# A minibinder against methylated-DNA--protein-cysteine methyltransferase

The binder covered a surface of methylated-DNA--protein-cysteine methyltransferase made largely of loops, with a short stretch of helix among them. This face of the DNA repair protein mixed aromatic side chains with acidic and basic ones, and the 80-residue binder met it with its first two helices. All structures and changes in binding described here were computed, not measured.

Target sequence: MSVETLVAEMAHGRVSKIFDGGKLIGISIDEGGVNHAEGLESGFDWPDLVEDIDWSMVTPFRRLVFEALLDNVPRGSLITYGELASAAGSPGSARAVGSALSSNPWPLVVPCHRVVRSNGHIGPYSAGSGIFTKRWLLISEGLEIDAEFRFDQKNLMKIAREARDATIQTKM

Starting binder: SSSKERRMERVLGLLRENKEYFKKRIKELREEGSEESKERREEIKETQREAVDNAKENYSDILSPEDREELESMLEELDE

Structure prediction before any mutation:
Amino acid sequence: MSVETLVAEMAHGRVSKIFDGGKLIGISIDEGGVNHAEGLESGFDWPDLVEDIDWSMVTPFRRLVFEALLDNVPRGSLITYGELASAAGSPGSARAVGSALSSNPWPLVVPCHRVVRSNGHIGPYSAGSGIFTKRWLLISEGLEIDAEFRFDQKNLMKIAREARDATIQTKM
Amino acid sequence: SSSKERRMERVLGLLRENKEYFKKRIKELREEGSEESKERREEIKETQREAVDNAKENYSDILSPEDREELESMLEELDE
């Protein structure tokens, strides 16, 4: 029927969940009114909302990227843009993955903040306060992100790239 | 509105803190003089540029000319 907005008030920010006809059409993060100090509350992880996503809002490629992220990268883990491209069935498409993630309508639900650069830098983020929000979210998940926005590469996941490639190559 | 303005002011504050920290880090890395230190200095500049670009995009409708000038100055100061 009409658009509904449900607000989750947090000590360090506010998250709005936006529904249209019972489908989740967006997540908005408003945490600019709080300090990004250590000791932030966890709880920006809503796996139950995944089933409410309005997948008609995104292209087949973006859906594959988002589903690969949901399926493979749990809280407290990281994946590179290149590894996510392979997991999504499009090896070598790291730039296209970056573009798909930058327009993610459902941050937190689709955990694009967990996608990082292979060189050890967390990379950009387009929701909330940008890279500051990304660092905050990762720290809240138990990761160590330093003042130069870098992480320990031991936290990267490894994904079987060949299985994904074979699936794409069979095509039809 | 006032929530977006408050968020913008907070992000500008974080960018100023980044600038001061990054200037210090770049100086330290320059003194080390290795090729690795040079690569790290470029990464730091890119990080600040990306954060500034994000702020310009997100707040383009409410940034004052003075704020825009300050954002550009932050990037220039890292180049010394």

Each variant was made from the running best and compared with it. Changed positions always belong to the binder.

## The aromatic patch and the charged loop

The first variant combined A51->I and Y59->F. A51, on helix 2, only grazed target I131, and the loop residue Y59 had no lasting contact with the target. The pair was predicted to bind worse. I51 rested against target I131 and F132, F59 stayed off the interface, and binder R7 lost touch with target G32. The branched side chain may have shifted the binder, so added hydrophobic contact did not guarantee a gain.

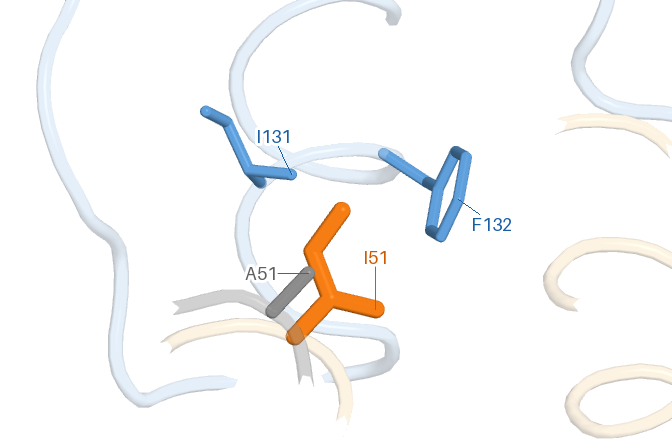
A51->I beside target I131 and F132, with the old side chain in gray, the new one in orange and target residues in blue. Each close-up shows one of several predicted models, with close polar atoms joined by dashes; the text follows the consensus of the predictions, so the two can differ.

R25->L and R40->F replaced arginines on helices 1 and 2. Both formed salt bridges with target E148, and R40 also lay against the like-charged target R150. Predicted affinity decreased sharply, and the variant could not be placed reliably on the target. Hydrophobic side chains cannot balance a carboxylate, so leaving E148 without these partners probably outweighed any relief from repulsion near R150.

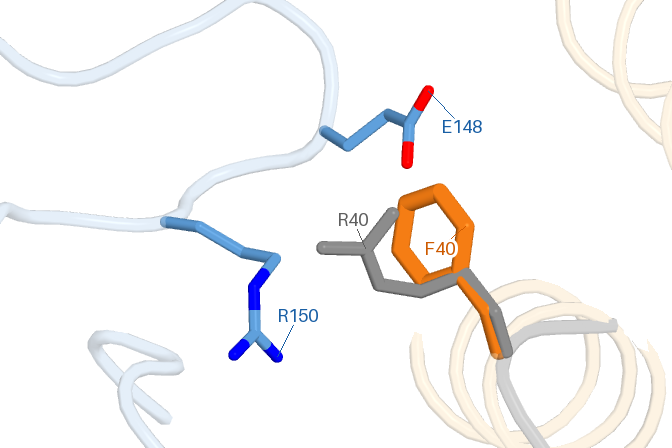
R40->F near target E148 and R150, with the variant overlaid on the earlier design's pose.

Next came R6->N and F22->M on helix 1. R6 had no regular target partner, while F22 lay against target E148 and F149. The predicted effect was negative. N6 made no contact, M22 kept E148 but lost F149, and binder R7 again left target G32. A flexible methionine was probably a poor substitute for contact between aromatic rings. The starting design remained the running best.

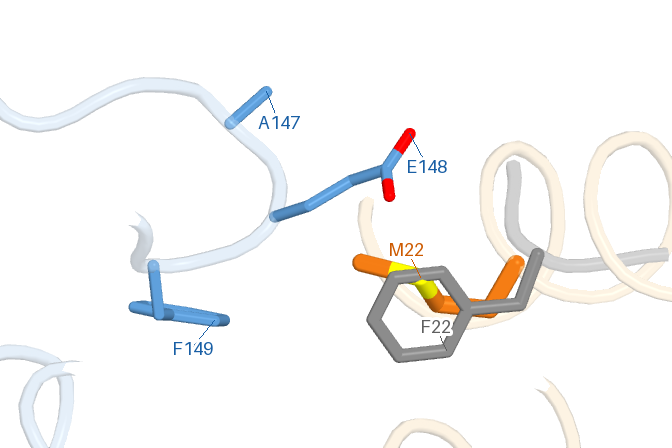
F22->M with target A147, E148 and F149.

## The glycine-rich loop and the ends of the interface

K38->R and N58->K both fell on helix 2. K38 did not engage the target, and N58 just brushed target G128. This variant was predicted to bind better and became the running best. R38 remained out of contact, but K58 hydrogen-bonded to the backbone of G128, and binder R10 gained a salt bridge with target E31. Lysine's long reach plausibly suited a loop with exposed backbone carbonyls, although neither change was tested alone.

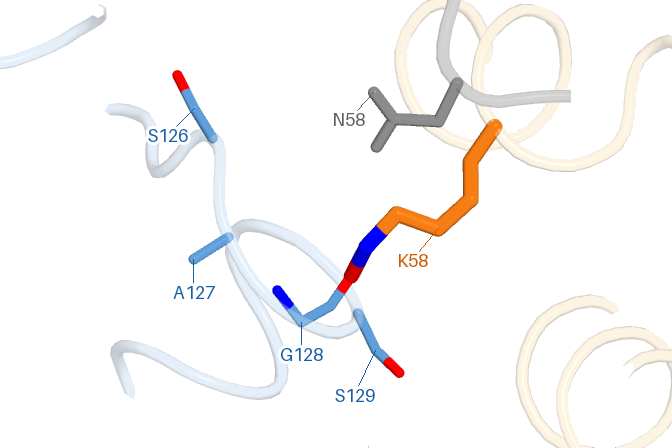
N58->K beside target S126, A127, G128 and S129.

S3->E was paired with Y21->K. S3 was away from the interface, whereas Y21 leaned on target A147 and E148 and hydrogen-bonded to the latter. Predicted affinity was essentially unchanged, and the changes were not kept. E3 touched nothing on the target, and K21 only skimmed A147. Elsewhere, binder E50 settled against target P124 and K58 against target G128, which may have offset the lost tyrosine contacts.

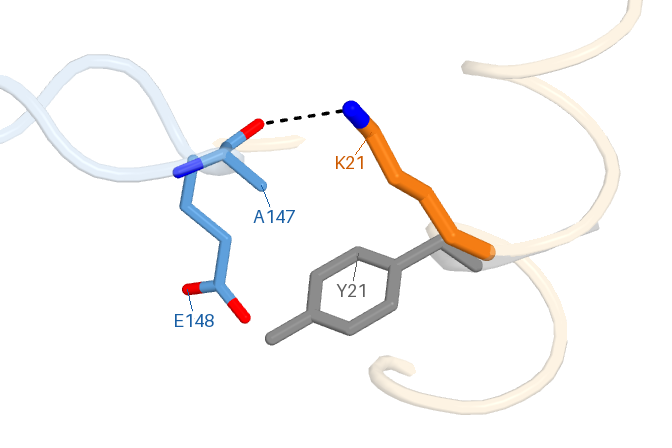
Y21->K near target A147 and E148.

## Along helix 1

L15->D and N18->M altered neighbors of target F132. Both old residues contacted that ring, and N18 also reached target F149. The combination was computed to be strongly unfavorable, with no dependable bound arrangement. Burying an aspartate against a phenyl ring is costly, which offered a likely explanation, though methionine at 18 could also have contributed.

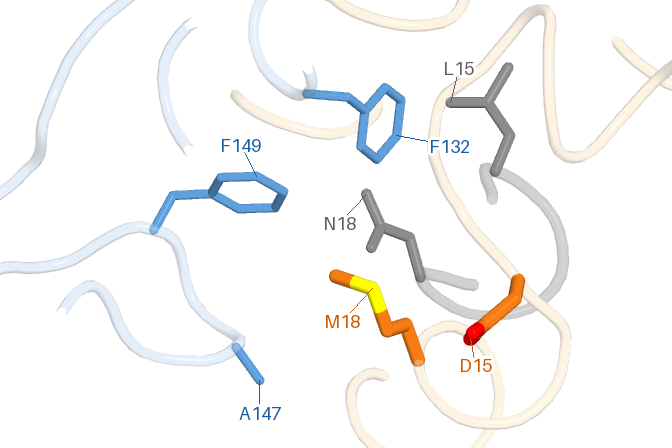
L15->D and N18->M near target F132, A147 and F149, with the variant overlaid on the earlier design's pose.

Another variant carried R10->Y and E80->Q. R10 held the salt bridge with target E31, and the terminal E80 had no target partner. The predicted effect was neutral, so the running best stood. Y10 spread across target G32, G33 and V34, while Q80 stayed clear. Contact between the ring and this loop seemed to repay the lost charge pair and no more.

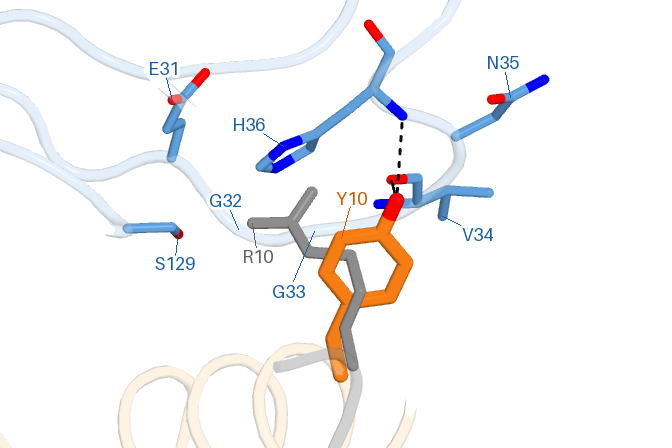
R10->Y with target E31 through H36 and S129.

N18->E and Y21->V followed. N18 sat against target F132 and F149, and Y21 against target A147 and E148. The variant was predicted to bind much worse, and its position on the target was uncertain. Because lysine had been tolerated at 21, suspicion fell on a glutamate placed against aromatic rings and near the acidic E148. Valine's poor fit in helices could have added to the cost.

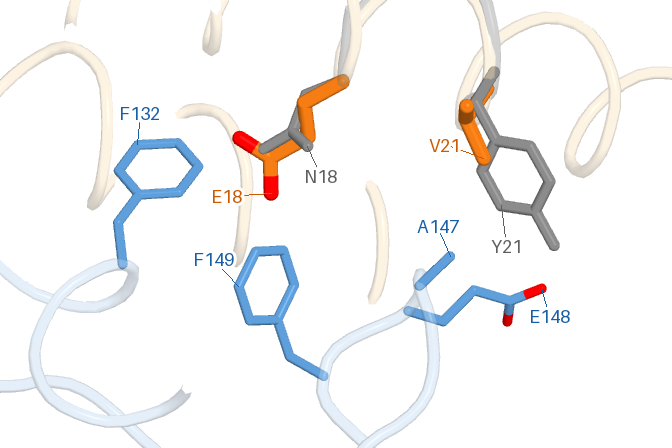
N18->E and Y21->V near target F132, A147, E148 and F149, with the variant overlaid on the earlier design's pose.

## The polar edge beside helix 2

E43->N and I44->V shortened adjacent side chains. E43 hydrogen-bonded to target N119, lay against target H121 and formed a salt bridge with target R150, while I44 had only slight contact with target E148. The predicted effect was strongly negative, and no trustworthy complex emerged. Asparagine lacks both the charge and the length of glutamate, so it probably could not maintain that polar network.

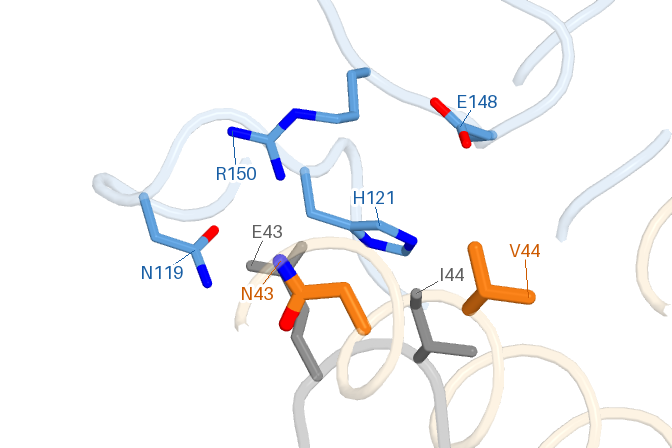
E43->N and I44->V with target N119, H121, E148 and R150.

R10->H and E43->D changed the residue paired with target E31 and the one spanning target N119, H121 and R150. Predicted affinity decreased greatly. H10 only grazed target V34, and D43 kept the N119 hydrogen bond but lost H121 and R150. Binder E46 gained a salt bridge with target R117, but R7 lost its own with target D30. Y21 also lost its hydrogen bond to target E148, and F22 its contact there. The result suggested that charge at 43 was insufficient without reach, though histidine may have shared the blame.

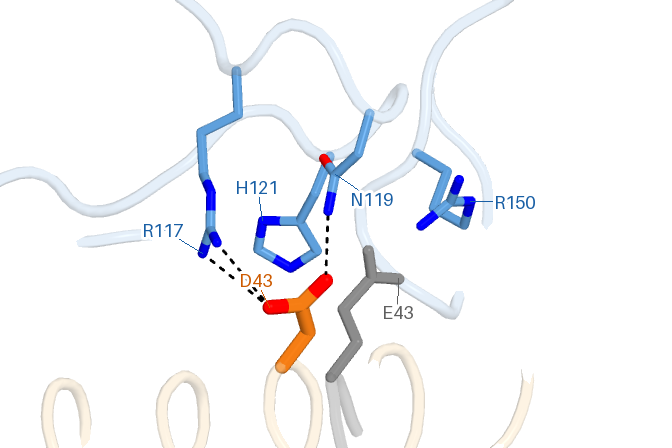
E43->D with target R117, N119, H121 and R150.

A51->Q came with K58->V. A51 lightly touched target I131 and F132, and K58 bonded to the backbone of target G128. These changes were computed to be highly unfavorable. Q51 lay against I131 and hydrogen-bonded to its backbone, and binder V11 met target S129, but V58 lost hold of the loop. Valine's side chain cannot donate a hydrogen bond, and glutamine may have crowded a site sized for alanine.

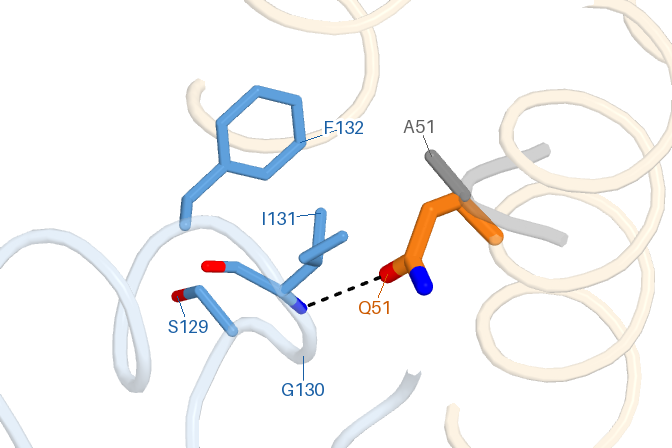
A51->Q beside target S129, G130, I131 and F132.

## The helix 1 tip and the binder's outer positions

R10->F was combined with D67->Q. R10 was still paired with target E31, and D67, on helix 3, was off the interface. Predicted affinity increased, making this the running best. Q67 made no contact, while F10 nestled among target H12, E31, G32, H36 and W136. Neither tyrosine nor histidine had reached W136, so a ring without polar groups seemed better suited to this spot. A contribution from Q67 could not be excluded.

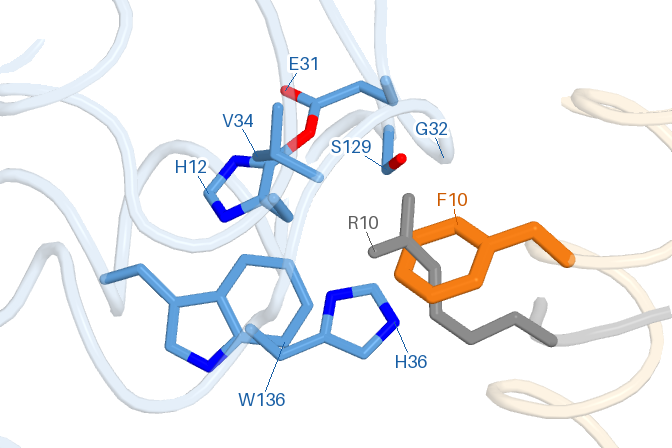
R10->F with target H12, E31, G32, V34, H36, S129 and W136.

Y59->F and S60->P lay in the loop after helix 2, where neither old residue held a target contact. The variant was predicted to bind better, and both changes were carried forward. The new residues also stayed off the target, but binder K58 gained contact with target A127, while R7 lost contact with target E31. The contacts did not clearly explain the gain. Proline may have stiffened the loop next to K58.

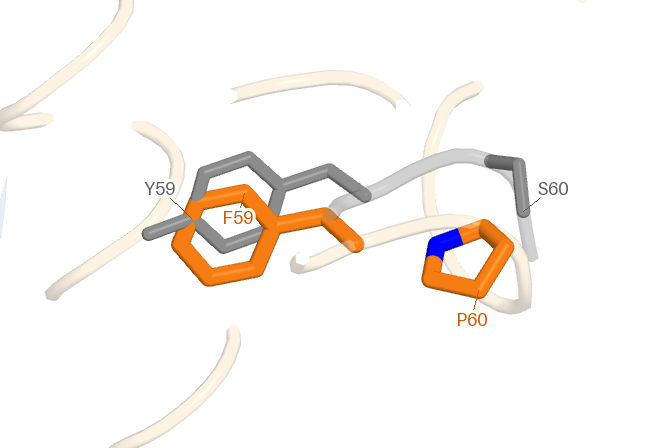
Y59->F and S60->P, with no target residue close enough to be drawn.

## The center of the interface

F22->Y and N54->Q each enlarged a side chain slightly. F22 contacted target E148 and F149, and N54 skimmed target Y125, S126, S129 and G130. The predicted effect was negative and large. Q54 hydrogen-bonded to the backbone of Y125, but Y22 kept only E148. Binder F10 gained target V34, yet both it and L14 lost target W136, and N18 lost F149. The extra bulk probably pried the binder away from these aromatic residues.

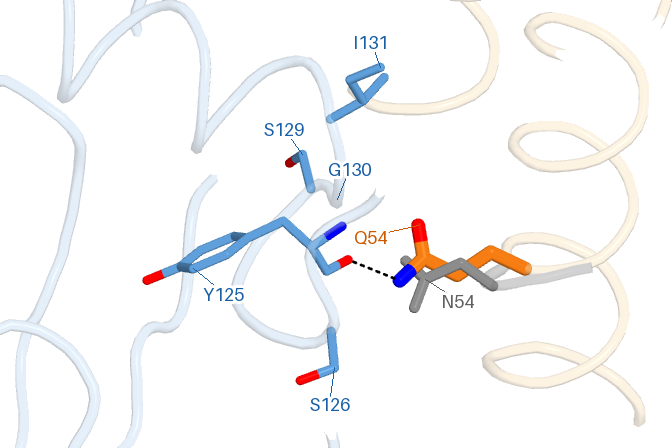
N54->Q beside target Y125, S126, S129, G130 and I131.

R25->M and A51->W replaced a salt-bridge partner of target E148 and the alanine just touching target I131 and F132. The pair was predicted to bind far worse, leaving no credible placement to inspect. Methionine could not supply the charge, and tryptophan was probably too large. Either would fit the earlier results at these positions.

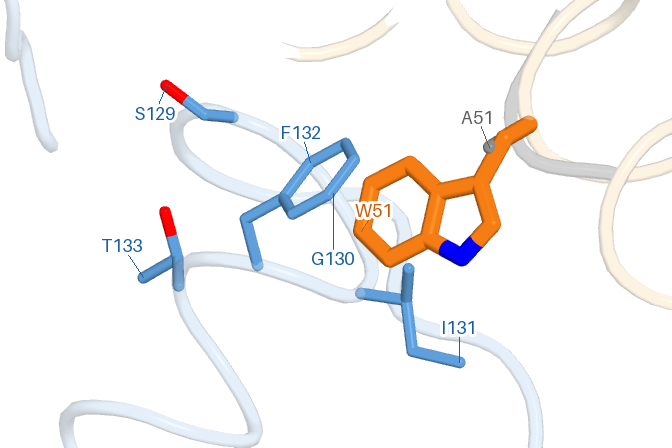
A51->W near target S129 through T133, with the variant overlaid on the earlier design's pose.

N18->Q and N54->Q lengthened the asparagine against target F132 and F149 and the one skimming the target loop from Y125 to G130. Predicted affinity decreased steeply, and the binding mode was unresolved. The amide chemistry was preserved, which pointed to length as the problem, although the cost could not be divided between the two sites.

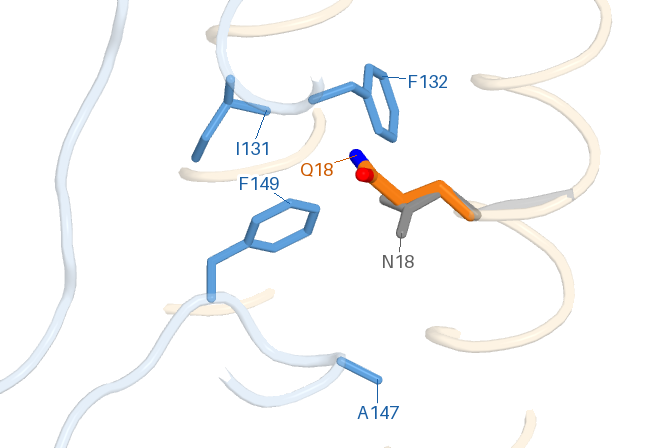
N18->Q near target I131, F132, A147 and F149, with the variant overlaid on the earlier design's pose.

## What the target wants

The best design overall carried R10->F, K38->R, N58->K, Y59->F, S60->P and D67->Q. It was predicted to bind far better than the starting design, with a confidently modelled interface.

Final binder: SSSKERRMEFVLGLLRENKEYFKKRIKELREEGSEESRERREEIKETQREAVDNAKEKFPDILSPEQREELESMLEELDE

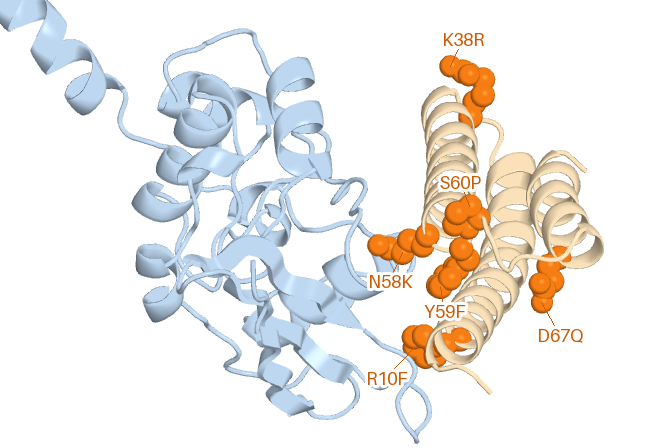
The final complex, with the target in pale blue, the binder in pale orange and side chains that differ from the start as orange spheres.

The predictions favored nonpolar cover for the target's aromatic residues: binder F10 and L14 at W136, L14 and L15 at F132, and F22 at F149. Around that core they favored long, complementary charges, with binder R25 and R40 at target E148 and binder E43 at target R150. The salt bridges from binder R7 to target D30 and binder E50 to target R117, and the hydrogen bond from binder T47 to target H121, were present at both start and finish but never tested directly.

Lysine was favored at 58, where it ended up bonded to the backbone of target S126 and lying against A127. Binder F59 and P60 may have supported it indirectly, while Y21 appeared replaceable by lysine.

Since every variant held a pair of changes, single-position lessons remained inferences. The predictions favored keeping N18, A51 and N54 compact, and argued against acids beside target F132, hydrophobic replacements for the arginines at target E148, and a shorter side chain at binder position 43.